The surface this nanobody covers on the target, a nitroreductase family deazaflavin-dependent oxidoreductase from Nocardia, is largely greasy, with polar spots between. Strands offer leucine, valine and phenylalanine side chains beside a threonine; a helix adds alanine, valine and leucines; the surrounding loops bring prolines, a threonine and a tyrosine. Every structure and every binding effect described here comes from a model that predicts the complex and scores its interface; none was measured, and whether any of these designs truly binds is unknown.

Target sequence: MEPGGRGPTARAPRVAGRAPGLAVVVHRGRSSGRRYRTPVTVFARDGVYRVALTYGREVDWLKNILAAGEFELEINGRTETVRAPVVRHDPKASWAPPGVRQALSALGAEFYVEAPRA
Starting binder sequence: QVQLQESGGGLVQSGGSLRLSCAASRNASFIFYLGWYRQAPGNQRELVASIFDFRRINYVDSVKGRFTISRDIAENTVYLQMNSLNPEDTAVYYCKGLVINDYGGSSYWGKGTQVTVSS

The predicted pose of the binder on its target:
Amino acid sequence: MEPGGRGPTARAPRVAGRAPGLAVVVHRGRSSGRRYRTPVTVFARDGVYRVALTYGREVDWLKNILAAGEFELEINGRTETVRAPVVRHDPKASWAPPGVRQALSALGAEFYVEAPRA
Amino acid sequence: QVQLQESGGGLVQSGGSLRLSCAASRNASFIFYLGWYRQAPGNQRELVASIFDFRRINYVDSVKGRFTISRDIAENTVYLQMNSLNPEDTAVYYCKGLVINDYGGSSYWGKGTQVTVSS
């Protein structure tokens, strides 16, 4: 992925063992079938993963995982298959932890994607 | 307790360059947003550049093309590369970071680092 850096294999570093954390969404292009790796900030709480759609809903990684109905998530030094991603609308970002919700609200980031944790 | 620490300030001649760093203490979880601010004597602290999440970057007009914000995720550090400095850039520079942990996110200010640009 050229935008966002020249990361080869971008496994989340050991420092990302904190939650919420750095993660990588591994997804496949809908037309090309090529494998892409997109870094995201994942919020893991109450049995689900959530990712704020800070770039909006028209990004390729989101479209790819919705089309596939599943994706691999590289998080905390492991890889997990995650299924059934769903986009949710929350204009006030009430899903997000305190502090984060105010920042997302100020940014106008009203959508997020969530999926159950394995 | 989470601490943000700026470094890289100093005295530089007009036209020169400096690179500022803002590093979180190793107790800190993840910096989700970081803004660089500056405060010249007699002025209010003002935003200069910010990075939100991984790539949503904003600059004020007076530094566009001269300053570049970047991020080292592995070191949990954000940089401000300042080129073509002029005396009007003289200020104490502060980082303000939204740091996320298991309990939520909180914003913290660094202690500041002095940048002095001589003519």
């Amino acid at each position: 992925m050229e935008p966002g850096g020249r990361g080869p294999t971008a496994r989340a570093p050991r420092v990302a063992g904190r939650a919420p954390g750095l993660a990588v969404v591994v997804h496949r292009g809908r037309s090309s079938g090529r494998r892409y790796r997109t870094p995201v900030t994942v919020f893991a709480r109450d049995g689900v993963y959530r990712v704020a759609l800070t770039y909006g809903r028209e990004v390729d990684w989101l479209k790819n995982i919705l089309a596939a109905g599943e994706f691999e998530l590289e998080i905390n030094g492991r890889t997990e298959t995650v299924r059934a991603p769903v986009v949710r609308h929350d204009p006030k970002a009430s899903w997000a932890p305190p502090g984060v919700r105010q920042a997302l609200s100020a940014l106008g980031a009203e959508f997020y994607v969530e999926a159950p944790r394995a | 307790q989470v601490q943000l620490q700026e470094s890289g300030g100093g005295l530089v001649q007009s036209g020169g360059s400096l690179r500022l760093s803002c590093a979180a203490s190793r107790n800190a979880s993840f910096i989700f947003y970081l803004g660089w601010y500056r405060q010249a004597p007699g002025n209010q602290r003002e935003l200069v550049a910010s990075i939100f999440d991984f790539r949503r970057i904003n600059y004020v007009d007076s530094v566009k093309g001269r300053f570049t914000i970047s991020r080292d995720i592995a070191e949990n550090t954000v940089y401000l590369q300042m080129n073509s400095l002029n005396p009007e850039d003289t200020a104490v520079y502060y980082c303000k970071g939204l740091v996320i942990n298991d309990y939520g996110g909180s914003s913290y200010w660094g202690k500041g680092t002095q940048v002095t640009v001589s003519s």

Residues are numbered sequentially along each chain, not by an antibody scheme. In the starting pose, the binder's CDR1 and CDR2 cover the strands and helix, while CDR3 reaches target Phe43, Val100 and the loop around Pro98. Each step is compared with the template, the best design so far.

The first step is Asp53→Phe, in CDR2. Asp53 hydrogen-bonds to target Thr41 and Thr54. It is the Asp53→Phe variant whose binding to the target is assessed here, and that predicted binding is weaker than the template's. The model finds no placement for Phe53 that it trusts. A likely reason is that phenylalanine's side chain cannot replace those hydrogen bonds. The template stays.

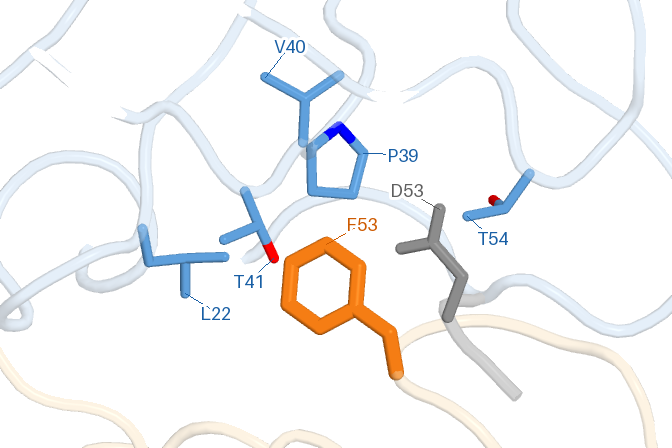
Asp53→Phe, old side chain gray and new one orange, beside target Thr41 and Thr54 in blue. Throughout, dashed lines are the polar contacts of just the one model drawn; the description keeps to bonds found in a majority of the models.

Next door in CDR2, the substitution is Phe54→Pro. Phe54 lies against target Leu22, Pro39 and Val40. Variant Phe54→Pro is annotated, by prediction, as affinity-lowering. The new residue has no reliable modelled position. Proline is smaller and lacks the aromatic ring, so it probably fills this greasy patch less well. The template is unchanged.

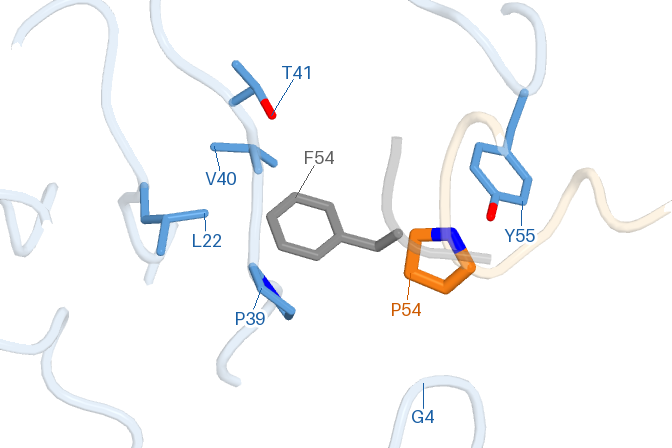
Phe54→Pro, laid onto the earlier design's pose, near target Leu22, Pro39 and Val40.

In CDR3, the step is Gly104→Arg. Gly104 only grazes target Pro97 and Pro98. Introduced into the template, Gly104→Arg produces a predicted gain in binding to the target. Arg104 itself still does little more than brush the two prolines; the new contacts belong to its neighbor Tyr103, which now packs against target Arg45 and Pro97. The benefit may therefore be indirect, though the contacts do not show how arginine brings it about. Arg104 is carried forward.

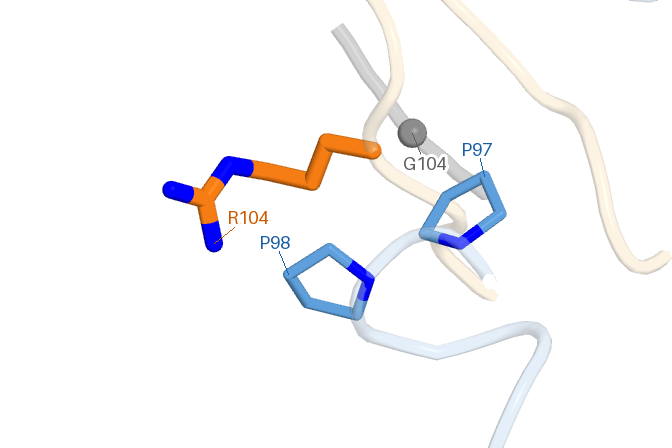
Gly104→Arg, close to target Pro97 and Pro98.

Two substitutions come together: Phe30→Leu in CDR1 plus Phe52→Val in CDR2. Phe30 touches target Gly21 and Thr41; Phe52 rests on Ala103, Leu104 and Leu107 of the helix. The binder with Phe30→Leu + Phe52→Val is expected to bind the target more avidly than the template. Leu30 keeps its contacts and adds Leu22, while Val52 holds Leu107 and meets Thr54. Elsewhere, the Arg56 side chain hydrogen-bonds to the backbone of target Leu107, and Leu98 reaches Val100. Smaller greasy side chains may let their neighbors settle closer, but the credit cannot be divided. Both changes join the template.

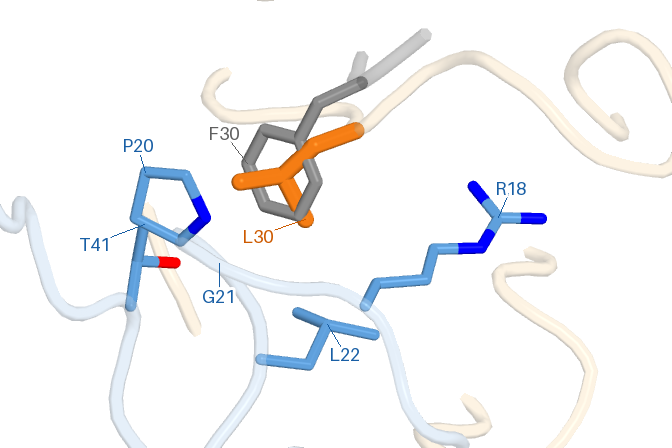
Phe30→Leu, with target Gly21, Leu22 and Thr41 among the residues drawn.

Arg55→Asp is the next step, in CDR2. Arg55 makes only slight contact with target Thr38, Tyr55 and Trp61. It is the Arg55→Asp variant whose binding is assessed here, and the model puts that binding below the template's. Asp55 gains a hydrogen bond to target Tyr55 and packs on it, but the pose shifts: Leu30 leaves Gly21 and Leu22, and Asp53 trades its bond to the Thr41 backbone for one to Thr54. The lost greasy contact may outweigh the new polar one. Arg55 stays.

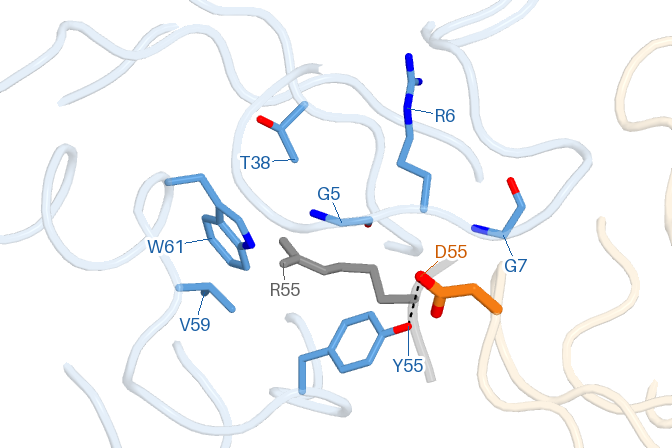
Arg55→Asp, with target Tyr55, Thr38 and Trp61 nearby.

The following step pairs Arg56→Ser + Ile57→Leu, also in CDR2. Arg56 hydrogen-bonds to the backbone of target Thr54 and Leu107 and packs on Tyr55 and Leu107; Ile57 just brushes Tyr55. Variant Arg56→Ser + Ile57→Leu is annotated as affinity-preserving, again a prediction. Ser56 has no lasting contact, but Leu57 now packs on Leu107, Phe32 gains Ala103, and Asp53 exchanges the Thr41 backbone for Thr54. These gains plausibly offset the loss of arginine's contacts. The template does not change.

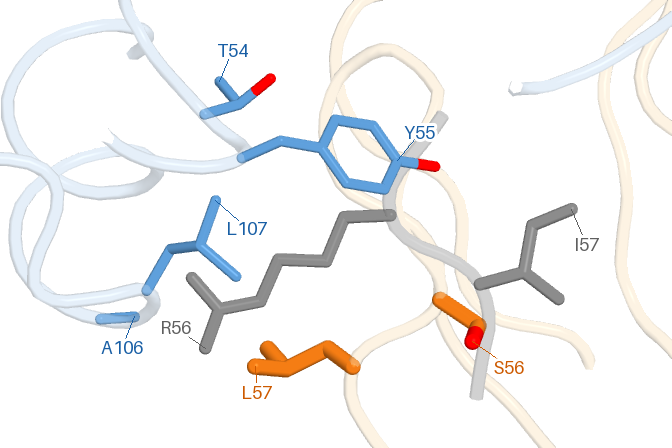
Arg56→Ser + Ile57→Leu, beside target Thr54, Tyr55 and Leu107.

CDR3 now receives Leu98→Met + Arg104→Leu. Leu98 packs on target Gly99 and Val100, and Arg104 skims Pro97 and Pro98. Introduced into the template, Leu98→Met + Arg104→Leu produces a large predicted loss in binding. Locally little is missing: Met98 keeps both contacts and Leu104 packs on Pro97. But the pose shifts, Leu30 loses Gly21 and Leu22, and Asp53 loses the Thr41 backbone. Those distant losses may matter most; which substitution causes them is unclear. Neither is kept.

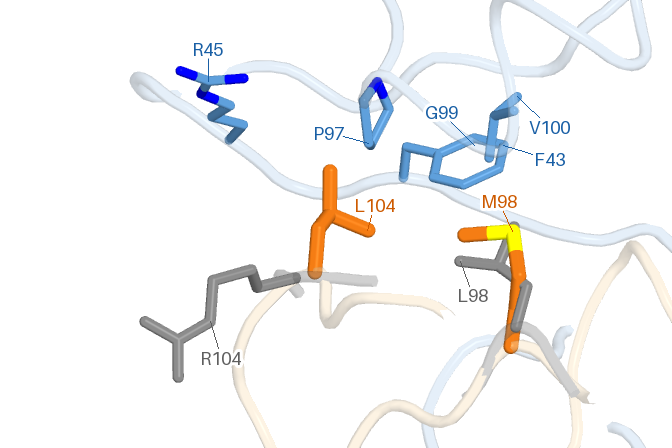
Leu98→Met + Arg104→Leu, the old binder laid onto the new pose, near target Pro97, Gly99 and Val100.

Asp53→Phe returns, now on the improved template, where Asp53 hydrogen-bonds to both the side chain and the backbone of target Thr41. The binder with Asp53→Phe should, by prediction, bind the target far less avidly than the template. Phe53 does find partners in Thr41, Phe43 and Thr54, yet Leu30, Phe54 and Ile73 all lose Leu22 as the pose moves. The bulkier ring probably disturbs its neighbors as well as giving up the hydrogen bonds. Asp53 remains.

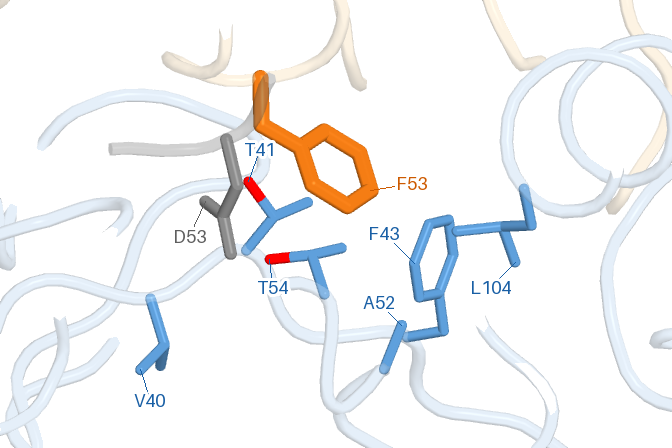
Asp53→Phe on the later template, beside target Thr41, Phe43 and Thr54.

Phe54→Pro is also repeated on this template, with Phe54 still packed on target Leu22, Pro39 and Val40. It is the Phe54→Pro variant whose binding is assessed here, and that binding is predicted to be much weaker than the template's. Once more the model gives no dependable position for the proline. The loss again fits the removal of a large aromatic side chain from a greasy patch. Phe54 stays.

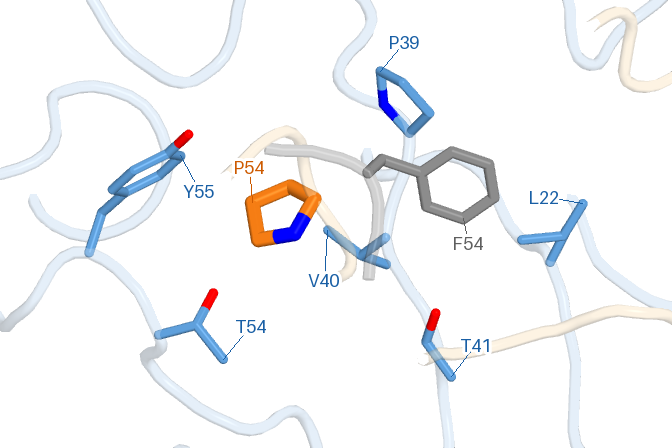
Phe54→Pro on the later template, around target Leu22, Pro39 and Val40.

The next step joins Phe32→Tyr in CDR1 + Asp53→Lys in CDR2. Phe32 packs on target Thr41, Phe43, Val100 and Leu104; Asp53 bonds to Thr41 as before. Variant Phe32→Tyr + Asp53→Lys is annotated as strongly affinity-lowering in the computed ranking. Neither new side chain is placed with confidence. Tyrosine brings a polar hydroxyl to a greasy site and lysine reverses a charge; either could hurt, and the pair does not say which does. Both are dropped.

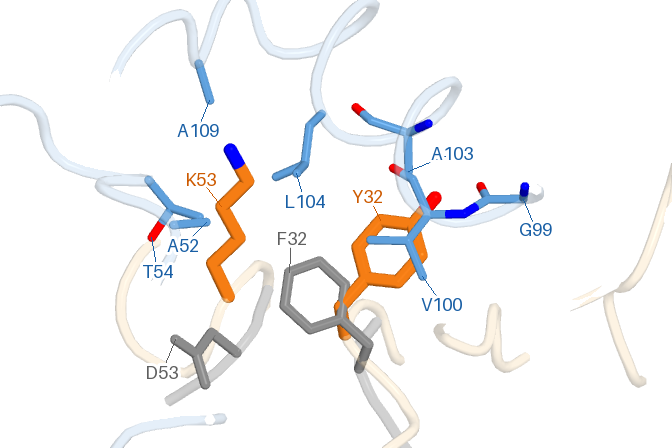
Phe32→Tyr + Asp53→Lys, laid onto the earlier design's pose, near target Thr54, Val100 and Leu104.

Val52→Asn is a single substitution in CDR2. Val52 packs on target Thr54 and Leu107. Introduced into the template, Val52→Asn produces a large predicted loss in binding. No trustworthy contacts can be read for Asn52. A polar side chain probably suits the neighborhood of Leu107 poorly. Val52 is retained.

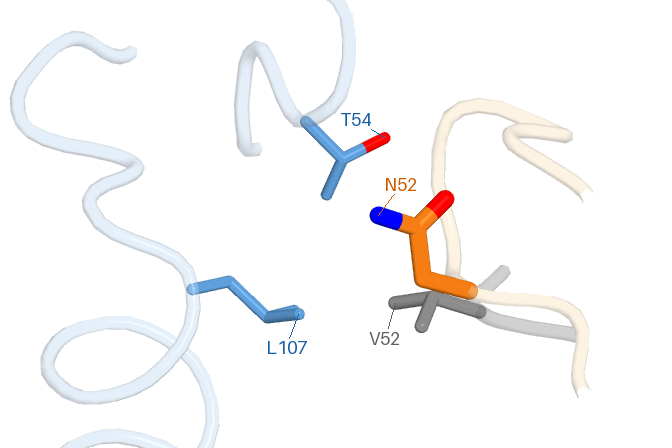
Val52→Asn, laid onto the earlier design's pose, with target Thr54 and Leu107.

Arg55→Asp comes back, this time with Ser107→Tyr in CDR3. Arg55 has only its slight contacts with target Thr38, Tyr55 and Trp61, and Ser107 has no steady contact. The binder with Arg55→Asp + Ser107→Tyr is expected to bind the target more avidly than the template. The pose shifts: Asp55 packs on Pro8, Thr9 and Tyr55 and hydrogen-bonds to Tyr55 and the Thr9 backbone. Ile31 gains Thr41 and Phe43, while Leu30 gives up Gly21 and Leu22. Since Asp55 alone fell short on this same template, Tyr107 seems to matter, but it merely grazes Ala103, so the contacts do not explain how. Both changes enter the template.

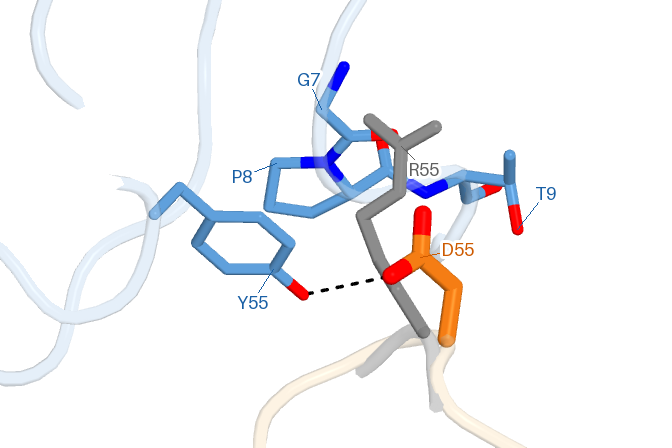
Arg55→Asp, the old binder laid onto the new pose, with target Pro8, Thr9 and Tyr55.

Arg104→Phe + Gly105→Met follows in CDR3. Arg104 lightly touches target Pro97 and Pro98; Gly105 shares a backbone-to-backbone hydrogen bond with Pro98. It is the Arg104→Phe + Gly105→Met variant whose binding is assessed here, and that binding is predicted to be far weaker than the template's. Phe104 finds no stable partner, and Met105 packs on Pro97 in place of the backbone bond. The pose shifts, and Ile31 loses Thr41 and Phe43. A large side chain where glycine had none may force the change, though Phe104 could share the blame. The template holds.

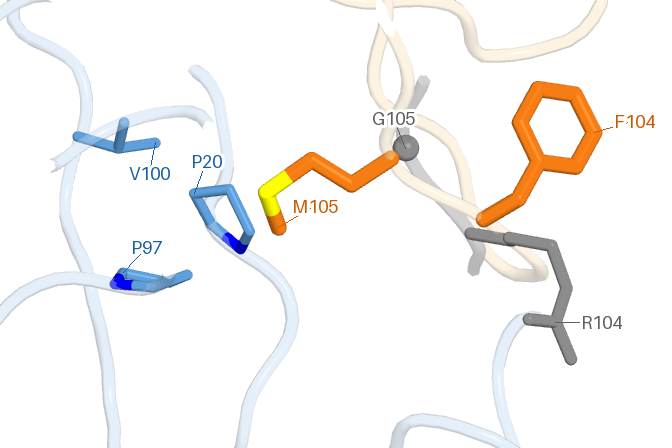
Arg104→Phe + Gly105→Met, the old binder laid onto the new pose, near target Pro97 and Val100.

Phe54→Arg + Tyr103→Arg changes two aromatic residues. Phe54 packs on target Pro8, Leu22, Pro39 and Val40, and its backbone bonds to Tyr55; Tyr103 packs on Arg45, Pro97 and Pro98. Variant Phe54→Arg + Tyr103→Arg is annotated as strongly affinity-lowering by the model. Arg54 makes no steady contact, Arg103 only skims Pro97, Gly99 and Val100, and Ile31 loses its partners. Charge in a greasy patch, and near target Arg45, is a plausible problem. Neither arginine is kept.

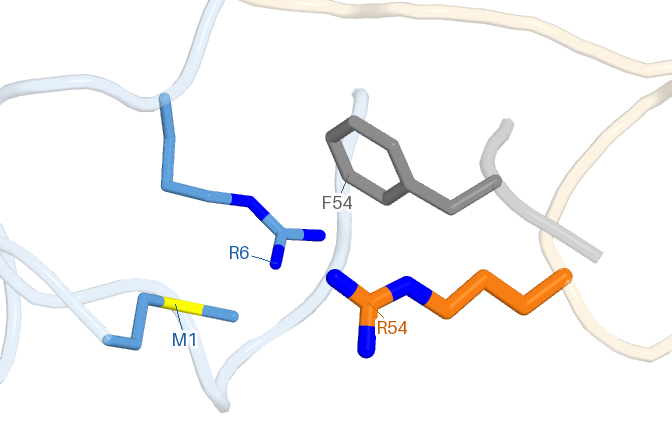
Phe54→Arg, the old binder laid onto the new pose, with target Met1 and Arg6.

The next pair is Asp53→Asn in CDR2 + Leu98→Gln in CDR3. Asp53 now hydrogen-bonds to target Thr54 and packs on Tyr55; Leu98 barely meets Gly99 and Ala103. Introduced into the template, Asp53→Asn + Leu98→Gln produces a large predicted loss in binding. Asn53 bonds to both Thr41 and Thr54, Gln98 packs on Val100, and Tyr107 gains Gly99. Yet the pose shifts and Asp55 loses Pro8 and the Thr9 backbone, which may cost more than is gained. The two effects cannot be separated, and the template stays.

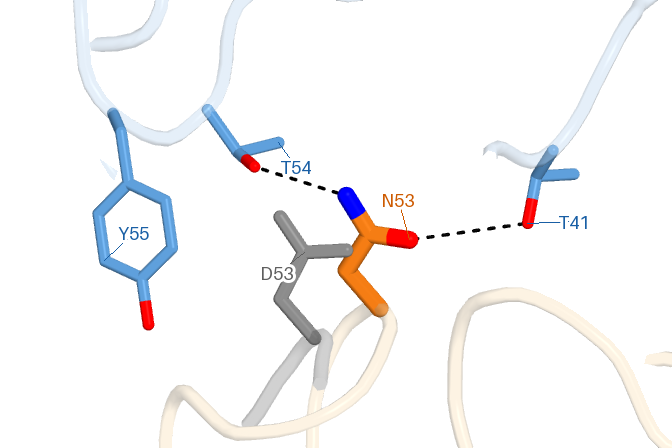
Asp53→Asn, beside target Thr41, Thr54 and Tyr55.

Tyr103→Gln tests a single position in CDR3. Tyr103 packs on target Arg45, Pro97 and Pro98. The binder with Tyr103→Gln should, by prediction, bind the target less avidly than the template. Gln103 only brushes the prolines, and Ile100 loses Pro97. Without an aromatic ring, glutamine probably covers this spot less well. Tyr103 remains.

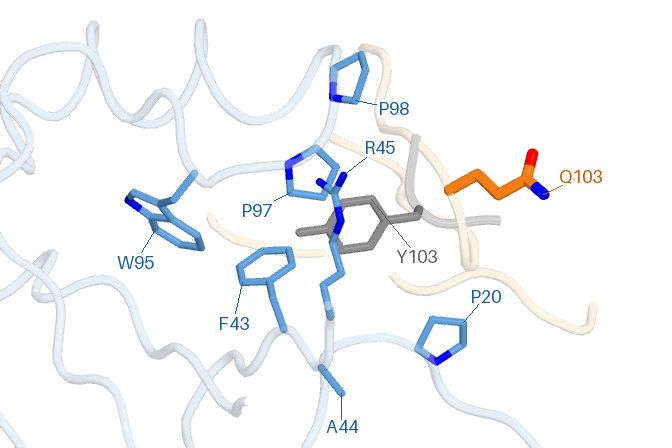
Tyr103→Gln, near target Arg45, Pro97 and Pro98.

Leu98→Ile + Tyr103→Gly alters CDR3 again. Leu98 has its slight contacts with target Gly99 and Ala103, and Tyr103 its packing on Arg45, Pro97 and Pro98. It is the Leu98→Ile + Tyr103→Gly variant whose binding is assessed here, and the predicted binding is far weaker than the template's. Ile98 packs on Gly99 and Val100, but Gly103 scarcely meets Phe43 and Pro97. The pose shifts, costing Ile31 its contacts with Thr41 and Phe43. Glycine has no side chain to replace the ring, a likely part of the loss. Both are set aside.

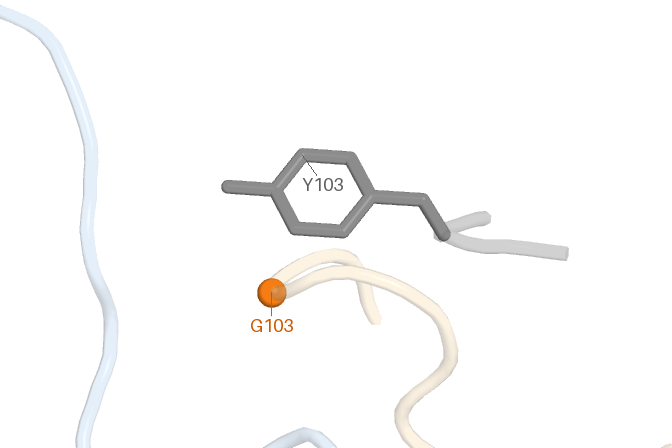
Tyr103→Gly, the old binder laid onto the new pose, with no target residue close enough to be drawn.

The last step is Phe32→Thr + Leu98→Trp. Phe32 packs on target Thr41, Phe43, Thr54, Val100, Leu104 and Leu107; Leu98 touches Gly99 and Ala103 lightly. Variant Phe32→Thr + Leu98→Trp is annotated as strongly affinity-lowering, as predicted. Neither replacement has a confident position. Threonine is too small to fill the space of a phenylalanine, a plausible cause, but Trp98 may contribute. The template is unchanged.

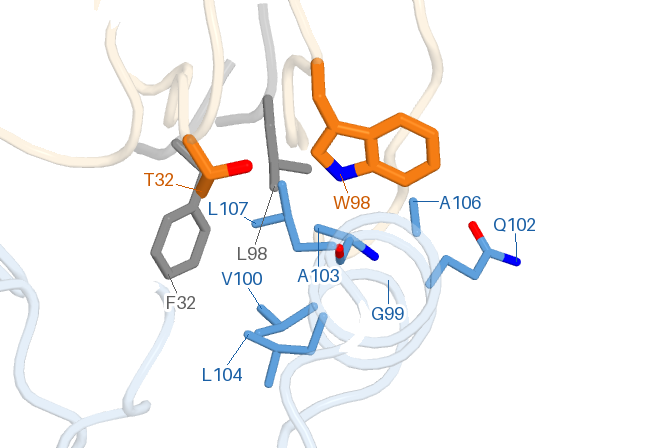
Phe32→Thr + Leu98→Trp, around target Val100, Ala103, Leu104 and Leu107.

The overall best is therefore the design completed by Arg55→Asp + Ser107→Tyr, which also carries Phe30→Leu, Phe52→Val and Gly104→Arg. It is predicted to bind far better than the starting design.

Final binder sequence: QVQLQESGGGLVQSGGSLRLSCAASRNASLIFYLGWYRQAPGNQRELVASIVDFDRINYVDSVKGRFTISRDIAENTVYLQMNSLNPEDTAVYYCKGLVINDYRGSYYWGKGTQVTVSS

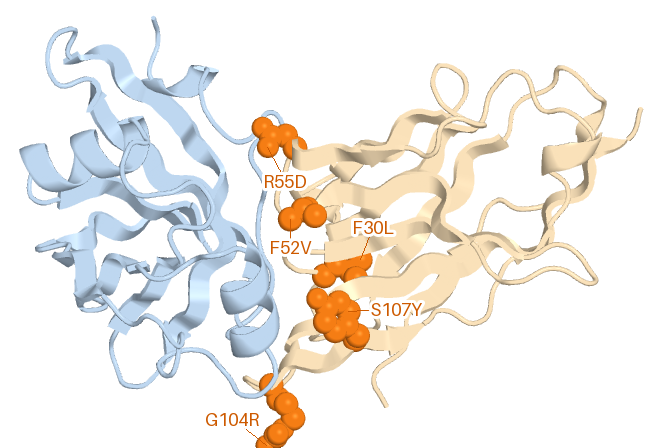
The whole final complex, target pale blue and binder pale orange, with the side chains that differ from the start as orange spheres.

What the predictions favor for this target is a greasy core with a few well-placed polar contacts. Binder position 54 wants a large hydrophobic side chain against Leu22, Pro39 and Val40: phenylalanine serves, and proline fails on two templates. Position 32 probably wants phenylalanine too, facing Thr41, Val100 and Leu104, though its replacements were tried only in pairs. Position 52 suits valine near Leu107, and polar asparagine is best avoided.

Position 53 favors aspartate beside Thr41 and Thr54. Phenylalanine fails there alone; lysine and asparagine fail only in company, so their share is uncertain. Aspartate at 55 looks useful near Thr9 and Tyr55, but only together with Tyr107. Position 56 appears more forgiving, since serine is tolerated when Leu57 accompanies it.

In CDR3, position 103 wants tyrosine's ring against Arg45, Pro97 and Pro98, and glutamine is a poor substitute. Arginine at 104 is favored over glycine, while leucine and phenylalanine there appear only in losing pairs. Gly105 is probably best left alone for its backbone bond to Pro98, and Leu98 is prudently kept, though no change at either position was tested by itself. Above all, the predictions warn against judging a substitution by its own new contacts: several gain partners locally while the shifted pose loses more elsewhere.